# Reading a nanobody interface, one change at a time

The target here is a DUF1579 domain-containing protein from Alphaproteobacteria, and the sequence shown may be only one domain of it. The binder is a nanobody, a single antibody domain that usually grips its target with three loops: CDR1, CDR2 and CDR3. Every structure and every shift in binding described below was computed, not measured in a lab.

Target sequence: MFEGEATCWNILGGVGSVEELRIPSRNFSGMGLRLLDMTTFVWSDFWVNAKSGVLTTPGQTGSFENGVGIFGADDMDGDKPIKVRGIWDQITPTSCRWSQAVSRDGGRTWDENWIMQWTRVS

Starting nanobody: QVQLVESGGGLVQAGGSLRLSCAASGYTLDDYAFGWFRQAPGKEREGVAAMIWSDGRTLYADSVKGRFTISRDKGKNTVYLQMDSLKPEDTATYYCAAISIVDFFTRERHWGQGTQVTVSS

Here is the predicted structure of the unmutated complex.
Amino acid sequence: MFEGEATCWNILGGVGSVEELRIPSRNFSGMGLRLLDMTTFVWSDFWVNAKSGVLTTPGQTGSFENGVGIFGADDMDGDKPIKVRGIWDQITPTSCRWSQAVSRDGGRTWDENWIMQWTRVS
Amino acid sequence: QVQLVESGGGLVQAGGSLRLSCAASGYTLDDYAFGWFRQAPGKEREGVAAMIWSDGRTLYADSVKGRFTISRDKGKNTVYLQMDSLKPEDTATYYCAAISIVDFFTRERHWGQGTQVTVSS
């Protein structure tokens, strides 16, 4: 378990949202960029790690339903196709959870590899 | 919770016009984007037009640009789609949609029940 901080704000009149994530104990920081596709009302979630400065594309796409946000994309592990998934859940005005997972069998089973629990700092 | 009720659909001859209405109840609509989507039988639902309620910024699919106009009446909490120069290809069920633009985590898509538009040749 380790602690981090994030600063979040809207851009582009709400069509965009930015999160800067900082985890000093792991010498890790990056930026999440979320953009609303106005032709579908689906979100794209992009990531850039401060180590590289290279935006991860294509982003993960998803939407929120019943308080749960499910985002996904196809990706590669070497030459092998995989699916990646992120889930925002347990969302309250002051807290939320992110979990991410990889599927190596076309989405039939999922291996969770990262969980973040967030609380708002008052 | 957003409630969206569409009306104004019907049968119209090619080249004709219709105006769809979407009544949105109970909220601060300045916090939302609104859109019209359509779905023909056997096809995926597609975006037609969208707008940001507060500033009136709009977007149109290329297939309807110049023929359709999205608008709003803030006094009636209503979004409109004016459809001119209708073509048989515009035949579909039309849905109003809303999404919050002020908090990423509450940005669920809200849909109306749909209204049928049929354009005869």

Residues are numbered sequentially along each chain as shown, not by an antibody scheme.

## How the starting design sat

In the starting model, CDR3 supplied most of the contacts. The binder's F104 and F105 reached into a largely aromatic area of the target that included F64 and W88. Beside them, the binder's R107 hydrogen-bonded to the target's N10, and its E108 hydrogen-bonded to the backbone of N66 and G67. Closer to the nanobody's core, its F37, A50, A97, I99 and R109 gathered around the target's F41, while L59 in CDR2 rested on M38.

Each mutant below was built on the current lead, the best design up to that point.

## Around F41, M38 and the N66–G67 turn

The first mutant carried R109Y, near the end of CDR3. Its affinity for the target was estimated to be lower than that of the starting design, which stayed the current lead. The original arginine packed against the target's F41. The tyrosine kept that contact, added S63, and hydrogen-bonded to the backbone of F41 and V42. The contacts alone don't explain the loss, though swapping a positive charge for a neutral ring may have mattered.

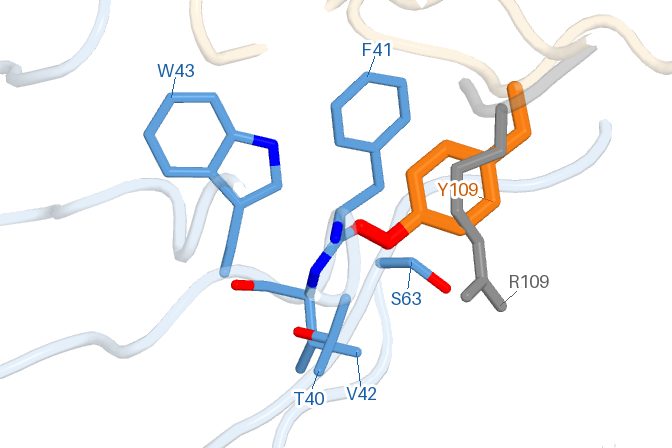
R109Y beside the target's T40, F41, V42, W43 and S63, with the old side chain in gray, the new one in orange and the target's residues in blue. These views use one predicted model apiece and draw its polar contacts as dashes; the text counts only contacts that most of the models share.

The next mutant carried W53Y, in CDR2. In simulations of the complex, it was predicted to bind more favorably than the starting design, and it became the current lead. Neither the tryptophan nor the tyrosine held a steady contact with the target, so any benefit was probably indirect. Elsewhere, the binder's F104 shifted away from the target's W43, F64 and F71 toward C8 and E19, and its I99 picked up W43. Why this change should cause that shift is not clear from the model.

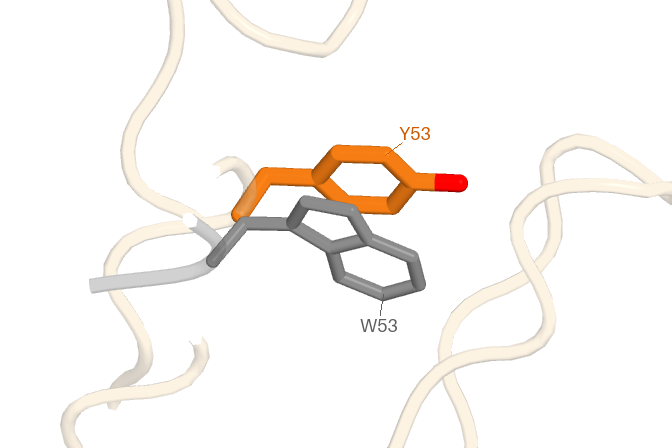
W53Y, with no target residue close enough to be drawn.

Next came E108S, in CDR3. This mutant was predicted to be less able to bind the target than the current lead, so E108 stayed. The glutamate had hydrogen-bonded to the backbone of the target's N66 and G67 while packing on E65 and N66. The serine only grazed that stretch. A likely reason is that serine is too short to replace those hydrogen bonds.

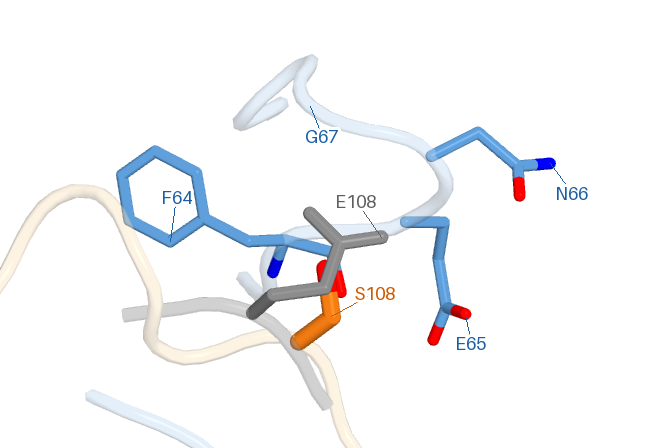
E108S beside the target's F64, E65, N66 and G67.

I52W put a much larger side chain into CDR2. My read on this one: probably a loss in predicted affinity, so the current lead was unchanged. The binder's I52 sat against the target's M38, and the tryptophan kept that contact and added V15. Meanwhile F104 gave up C8 and E19, and F105 gave up R120. The extra bulk may have cost more in the neighboring loop than it earned locally.

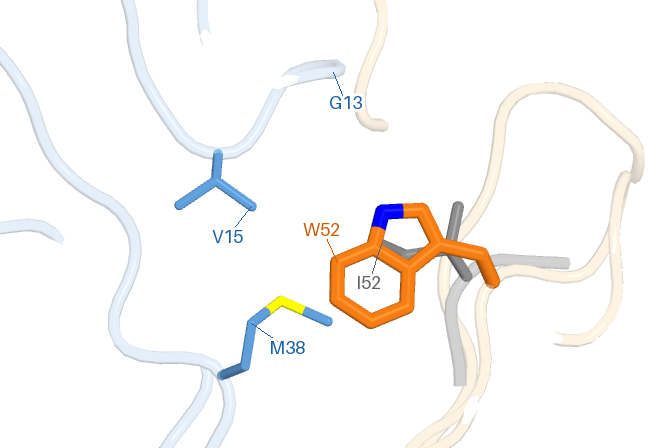
I52W beside the target's G13, V15 and M38.

## The small residues facing F41

The next mutant carried G35R, in CDR1. As a result, affinity toward the target was predicted to be lost by a wide margin, and G35 was kept. The glycine lay at the edge of contact with the target's F41. With arginine there, the model gave no dependable placement of the complex, so its contacts can't be interpreted. A plausible cause is the crowding and charge brought by a long side chain where there had been none.

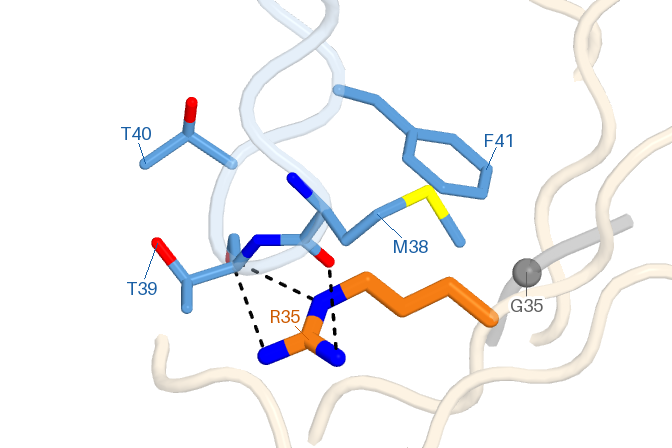
G35R beside the target's M38, T39, T40 and F41.

I99V was a subtler change, trimming one carbon from a CDR3 side chain. The mutant's affinity was estimated to be higher than that of the current lead, and it took over that role. Both side chains packed on the same target residues, L36, F41 and W43. Around the valine, the binder's I101 gained contact with W43 and its F105 with S95. The slightly smaller side chain may simply have let its neighbors settle better.

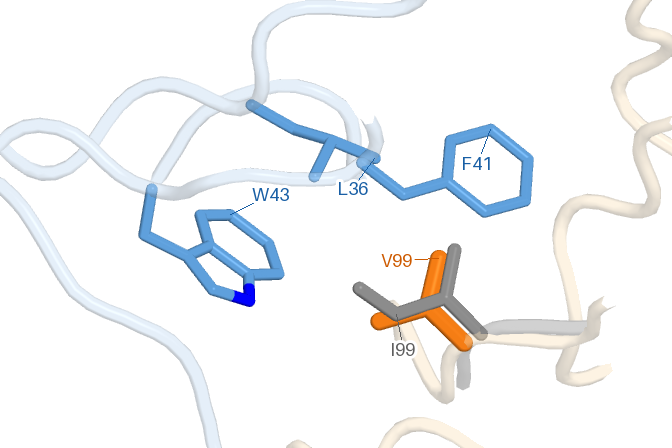
I99V beside the target's L36, F41 and W43.

A33Y replaced a small CDR1 residue with a large aromatic one. In simulations of the complex, this mutant was predicted to bind far less favorably than the current lead, which stayed in place. The alanine had touched the target's M38 and F41. The tyrosine kept both and added V15 and L36, yet the binder's V99 and I101 lost W43, and its I52 lost M38. More contact at one position seems to have come at the expense of the packing around it.

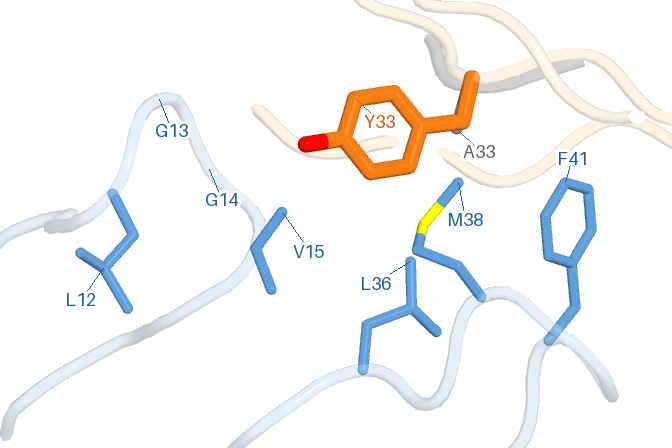
A33Y beside the target's L12, G13, G14, V15, L36, M38 and F41.

The next mutant carried A97Q, at the start of CDR3. It was predicted to be much less able to bind the target, and A97 remained. Alanine and glutamine both packed on the target's F41, but glutamine brought a larger, polar group to an aromatic neighbor. The binder's R109 also lost its hydrogen bond to the backbone of F41, and its W111 lost one to E65. Size and polarity together are the likeliest culprits.

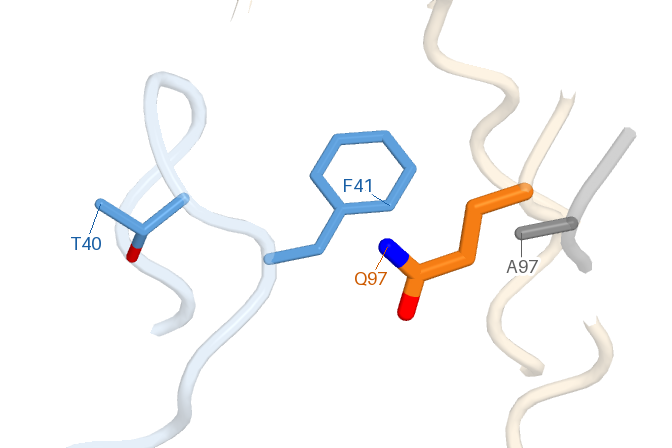
A97Q beside the target's T40 and F41.

## The polar contacts and the tip of CDR3

R107N shortened a charged CDR3 side chain and made it neutral. My read: probably a large loss in predicted affinity, so R107 stayed. The arginine had hydrogen-bonded to the target's N10 and S17, despite sitting near the like-charged R34. The asparagine hydrogen-bonded to W43 instead and still packed on W43 and F64. Removing the like charge evidently didn't make up for the change, perhaps because the shorter side chain couldn't keep the N10 and S17 bonds.

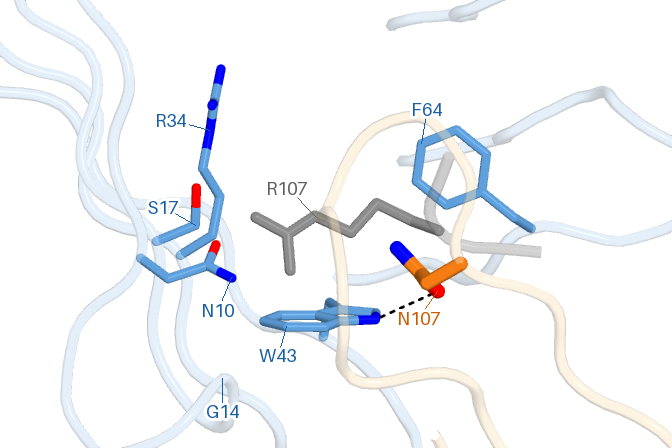
R107N beside the target's N10, G14, S17, R34, W43 and F64.

E108I returned to the glutamate tested earlier, this time with a greasy replacement. Affinity toward the target was predicted to be lost, and by a large margin, so the current lead kept E108. The glutamate's hydrogen bonds to the backbone of the target's N66 and G67 disappeared, and the isoleucine made only glancing contact there. The likely reason is that isoleucine's side chain is purely hydrophobic and cannot form hydrogen bonds at all.

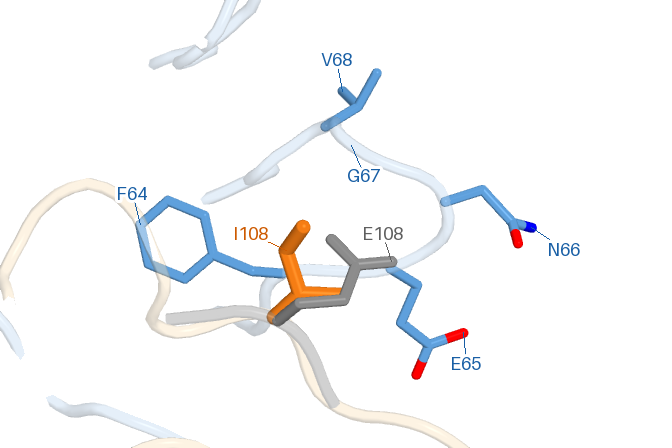
E108I beside the target's F64, E65, N66, G67 and V68.

I101A cut back a hydrophobic side chain in CDR3. The mutant's affinity was estimated to be lower than that of the current lead, which was kept. The isoleucine had packed on the target's G14 and W43, and its backbone hydrogen-bonded to N10. The alanine held no steady contact. Nearby, the binder's V102 lost its own backbone bond to N10, and D103 lost a salt bridge with R120. Losing hydrophobic bulk may have loosened this part of the loop.

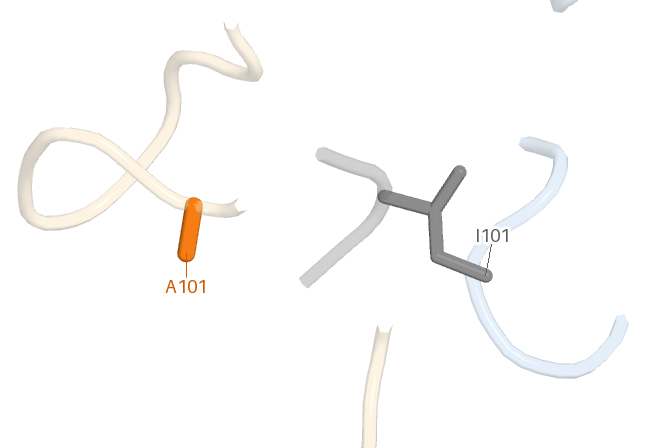
I101A, with the old binder laid onto the new pose and no target residue close enough to be drawn.

The next mutant carried two changes, T28N in CDR1 and V102A in CDR3. In simulations of the complex, the pair was predicted to bind more favorably than the current lead and replaced it. Position 28 had no steady target contact before or after. Position 102 kept its hydrogen bond to the target's N10, which is made by the backbone and so survived the trimmed side chain. The contacts don't explain the gain, and the two changes can't be credited separately.

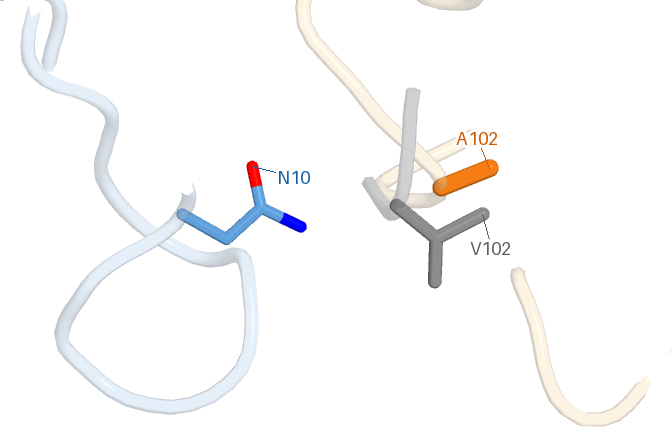
V102A beside the target's N10.

## The F41, S63 and E65 corner

By now the current lead's R109 was modelled with a richer set of contacts than at the start: a salt bridge with the target's E65, hydrogen bonds to S63 and to the backbone of F41, packing on F41 and E65, and a backbone-to-backbone hydrogen bond with F64.

The next mutant combined R57K, in CDR2, with R109Y. It was predicted to be much less able to bind the target, so neither change was kept. R57 had only brushed the target's L12, and the lysine had no steady contact. Y109 kept the hydrogen bond to the backbone of F41 and packed on F41, W43, S63 and F64, but lost the salt bridge with E65. That missing charge pairing may have contributed, though the pair can't be untangled here.

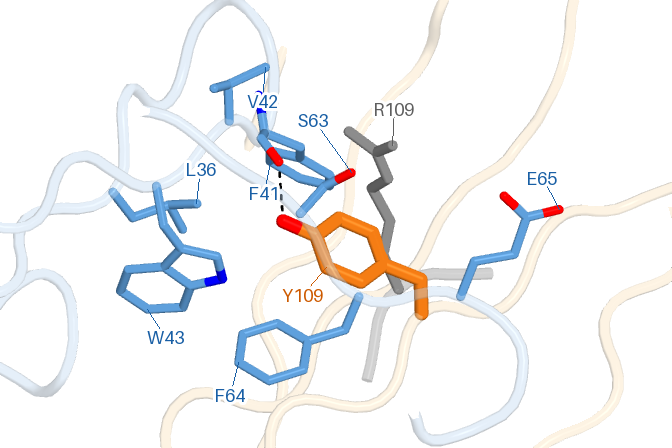
R109Y beside the target's L36, F41, V42, W43, S63, F64 and E65.

R109P placed a compact, uncharged residue at the same position. My read: probably a large loss in predicted affinity, and the arginine stayed. The proline barely met the target's F41, and every other contact R109 had made was gone. The binder's D103 also lost its salt bridge with R120. Proline has neither the charge nor the reach to stand in for arginine, which may be why it fared so poorly.

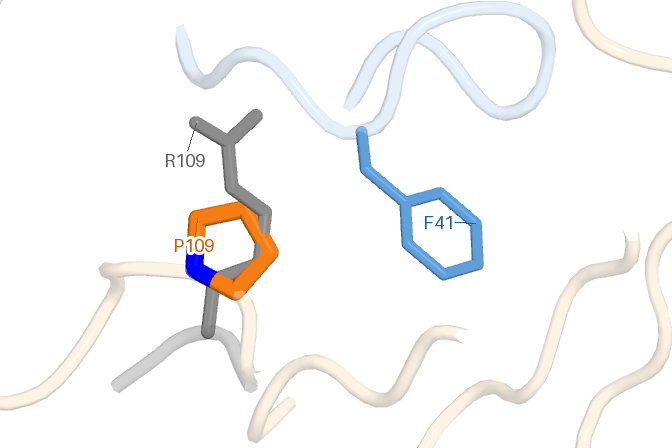
R109P beside the target's F41, with the old binder laid onto the new pose.

The next mutant paired F105M with R109K, both in CDR3. Affinity toward the target was predicted to be lost, and the current lead held. M105 still packed on the target's T94, S95 and C96 but lost W118 and R120. K109 kept the salt bridge with E65 and the backbone bond with F64, while losing its contacts with F41 and S63. Either loss could matter, and the two weren't tested apart.

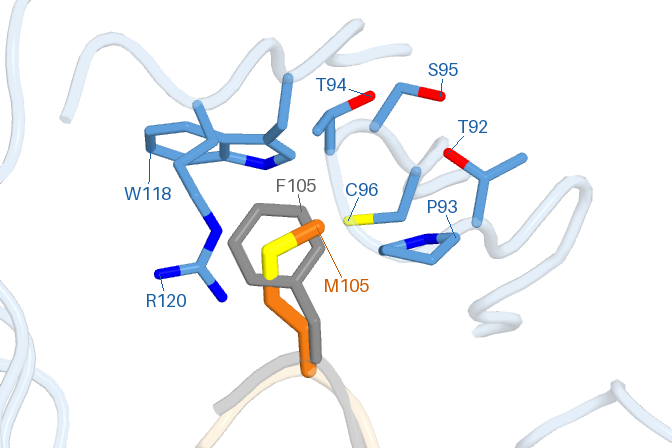
F105M beside the target's T92, P93, T94, S95, C96, W118 and R120.

R109N tried a shorter, neutral but still polar side chain. The mutant's affinity was estimated to be lower than that of the current lead, so R109 was retained. The asparagine kept the hydrogen bond to the backbone of the target's F41 and the backbone bond with F64. It lost the salt bridge with E65, the hydrogen bond to S63 and the packing on F41. Its lack of charge offers a reasonable explanation.

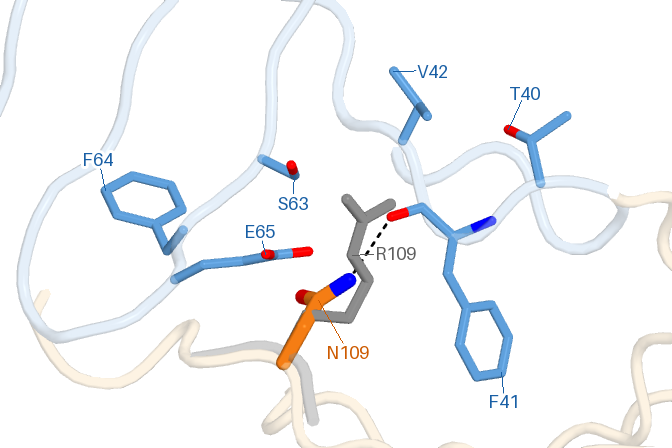
R109N beside the target's T40, F41, V42, S63, F64 and E65.

## The design that came out on top

The best design overall was the mutant with T28N and V102A, which also carried W53Y and I99V from earlier. It was predicted to bind far better than the starting design, and its modelled interface was a confident one.

Final nanobody: QVQLVESGGGLVQAGGSLRLSCAASGYNLDDYAFGWFRQAPGKEREGVAAMIYSDGRTLYADSVKGRFTISRDKGKNTVYLQMDSLKPEDTATYYCAAVSIADFFTRERHWGQGTQVTVSS

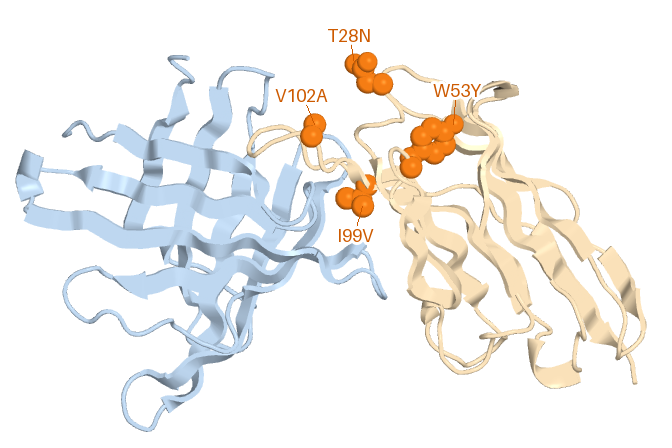
The whole final complex, with the target in pale blue, the binder in pale orange and the side chains that differ from the start as orange spheres.

## What this target wants from a binder

The predictions favor a CDR3 that does most of the work, with different chemistry along its length. Facing the target's F41, they favor small residues at binder positions 33, 35 and 97: the one larger replacement tried at each was predicted to cost a great deal, and at 33 that was so even though it added contacts. At 99, a compact branched side chain suits L36, F41 and W43, with valine preferred to isoleucine. At 101, isoleucine's bulk against G14 and W43 is worth keeping over alanine. In CDR2, isoleucine at 52 was favored over tryptophan against M38.

The polar positions looked demanding. Position 107 favors arginine, which reaches N10 and S17, over asparagine. Position 108 favors glutamate, which bonds to the backbone of N66 and G67; neither serine nor isoleucine replaced it. Position 109 favors arginine, which combines a charge for E65 with contacts to F41 and S63. Tyrosine, proline and asparagine lack the charge, and lysine, which kept it, still fell short, though alongside F105M.

Some lessons stay open. An aromatic residue at 105 looks sensible against T94, S95, C96, W118 and R120, but methionine was never tried there alone. F104 packs on C8, E19, W88 and W118 in the final model, yet it was never varied. The predicted gains from W53Y and from T28N with V102A have no clear explanation in the contacts.

As for what to avoid, the predictions warn against bulk near F41 that may push neighbors aside, and against losing the charged side chains at 107, 108 and 109. A new contact is not a gain by itself; it also matters what happens to the contacts around it.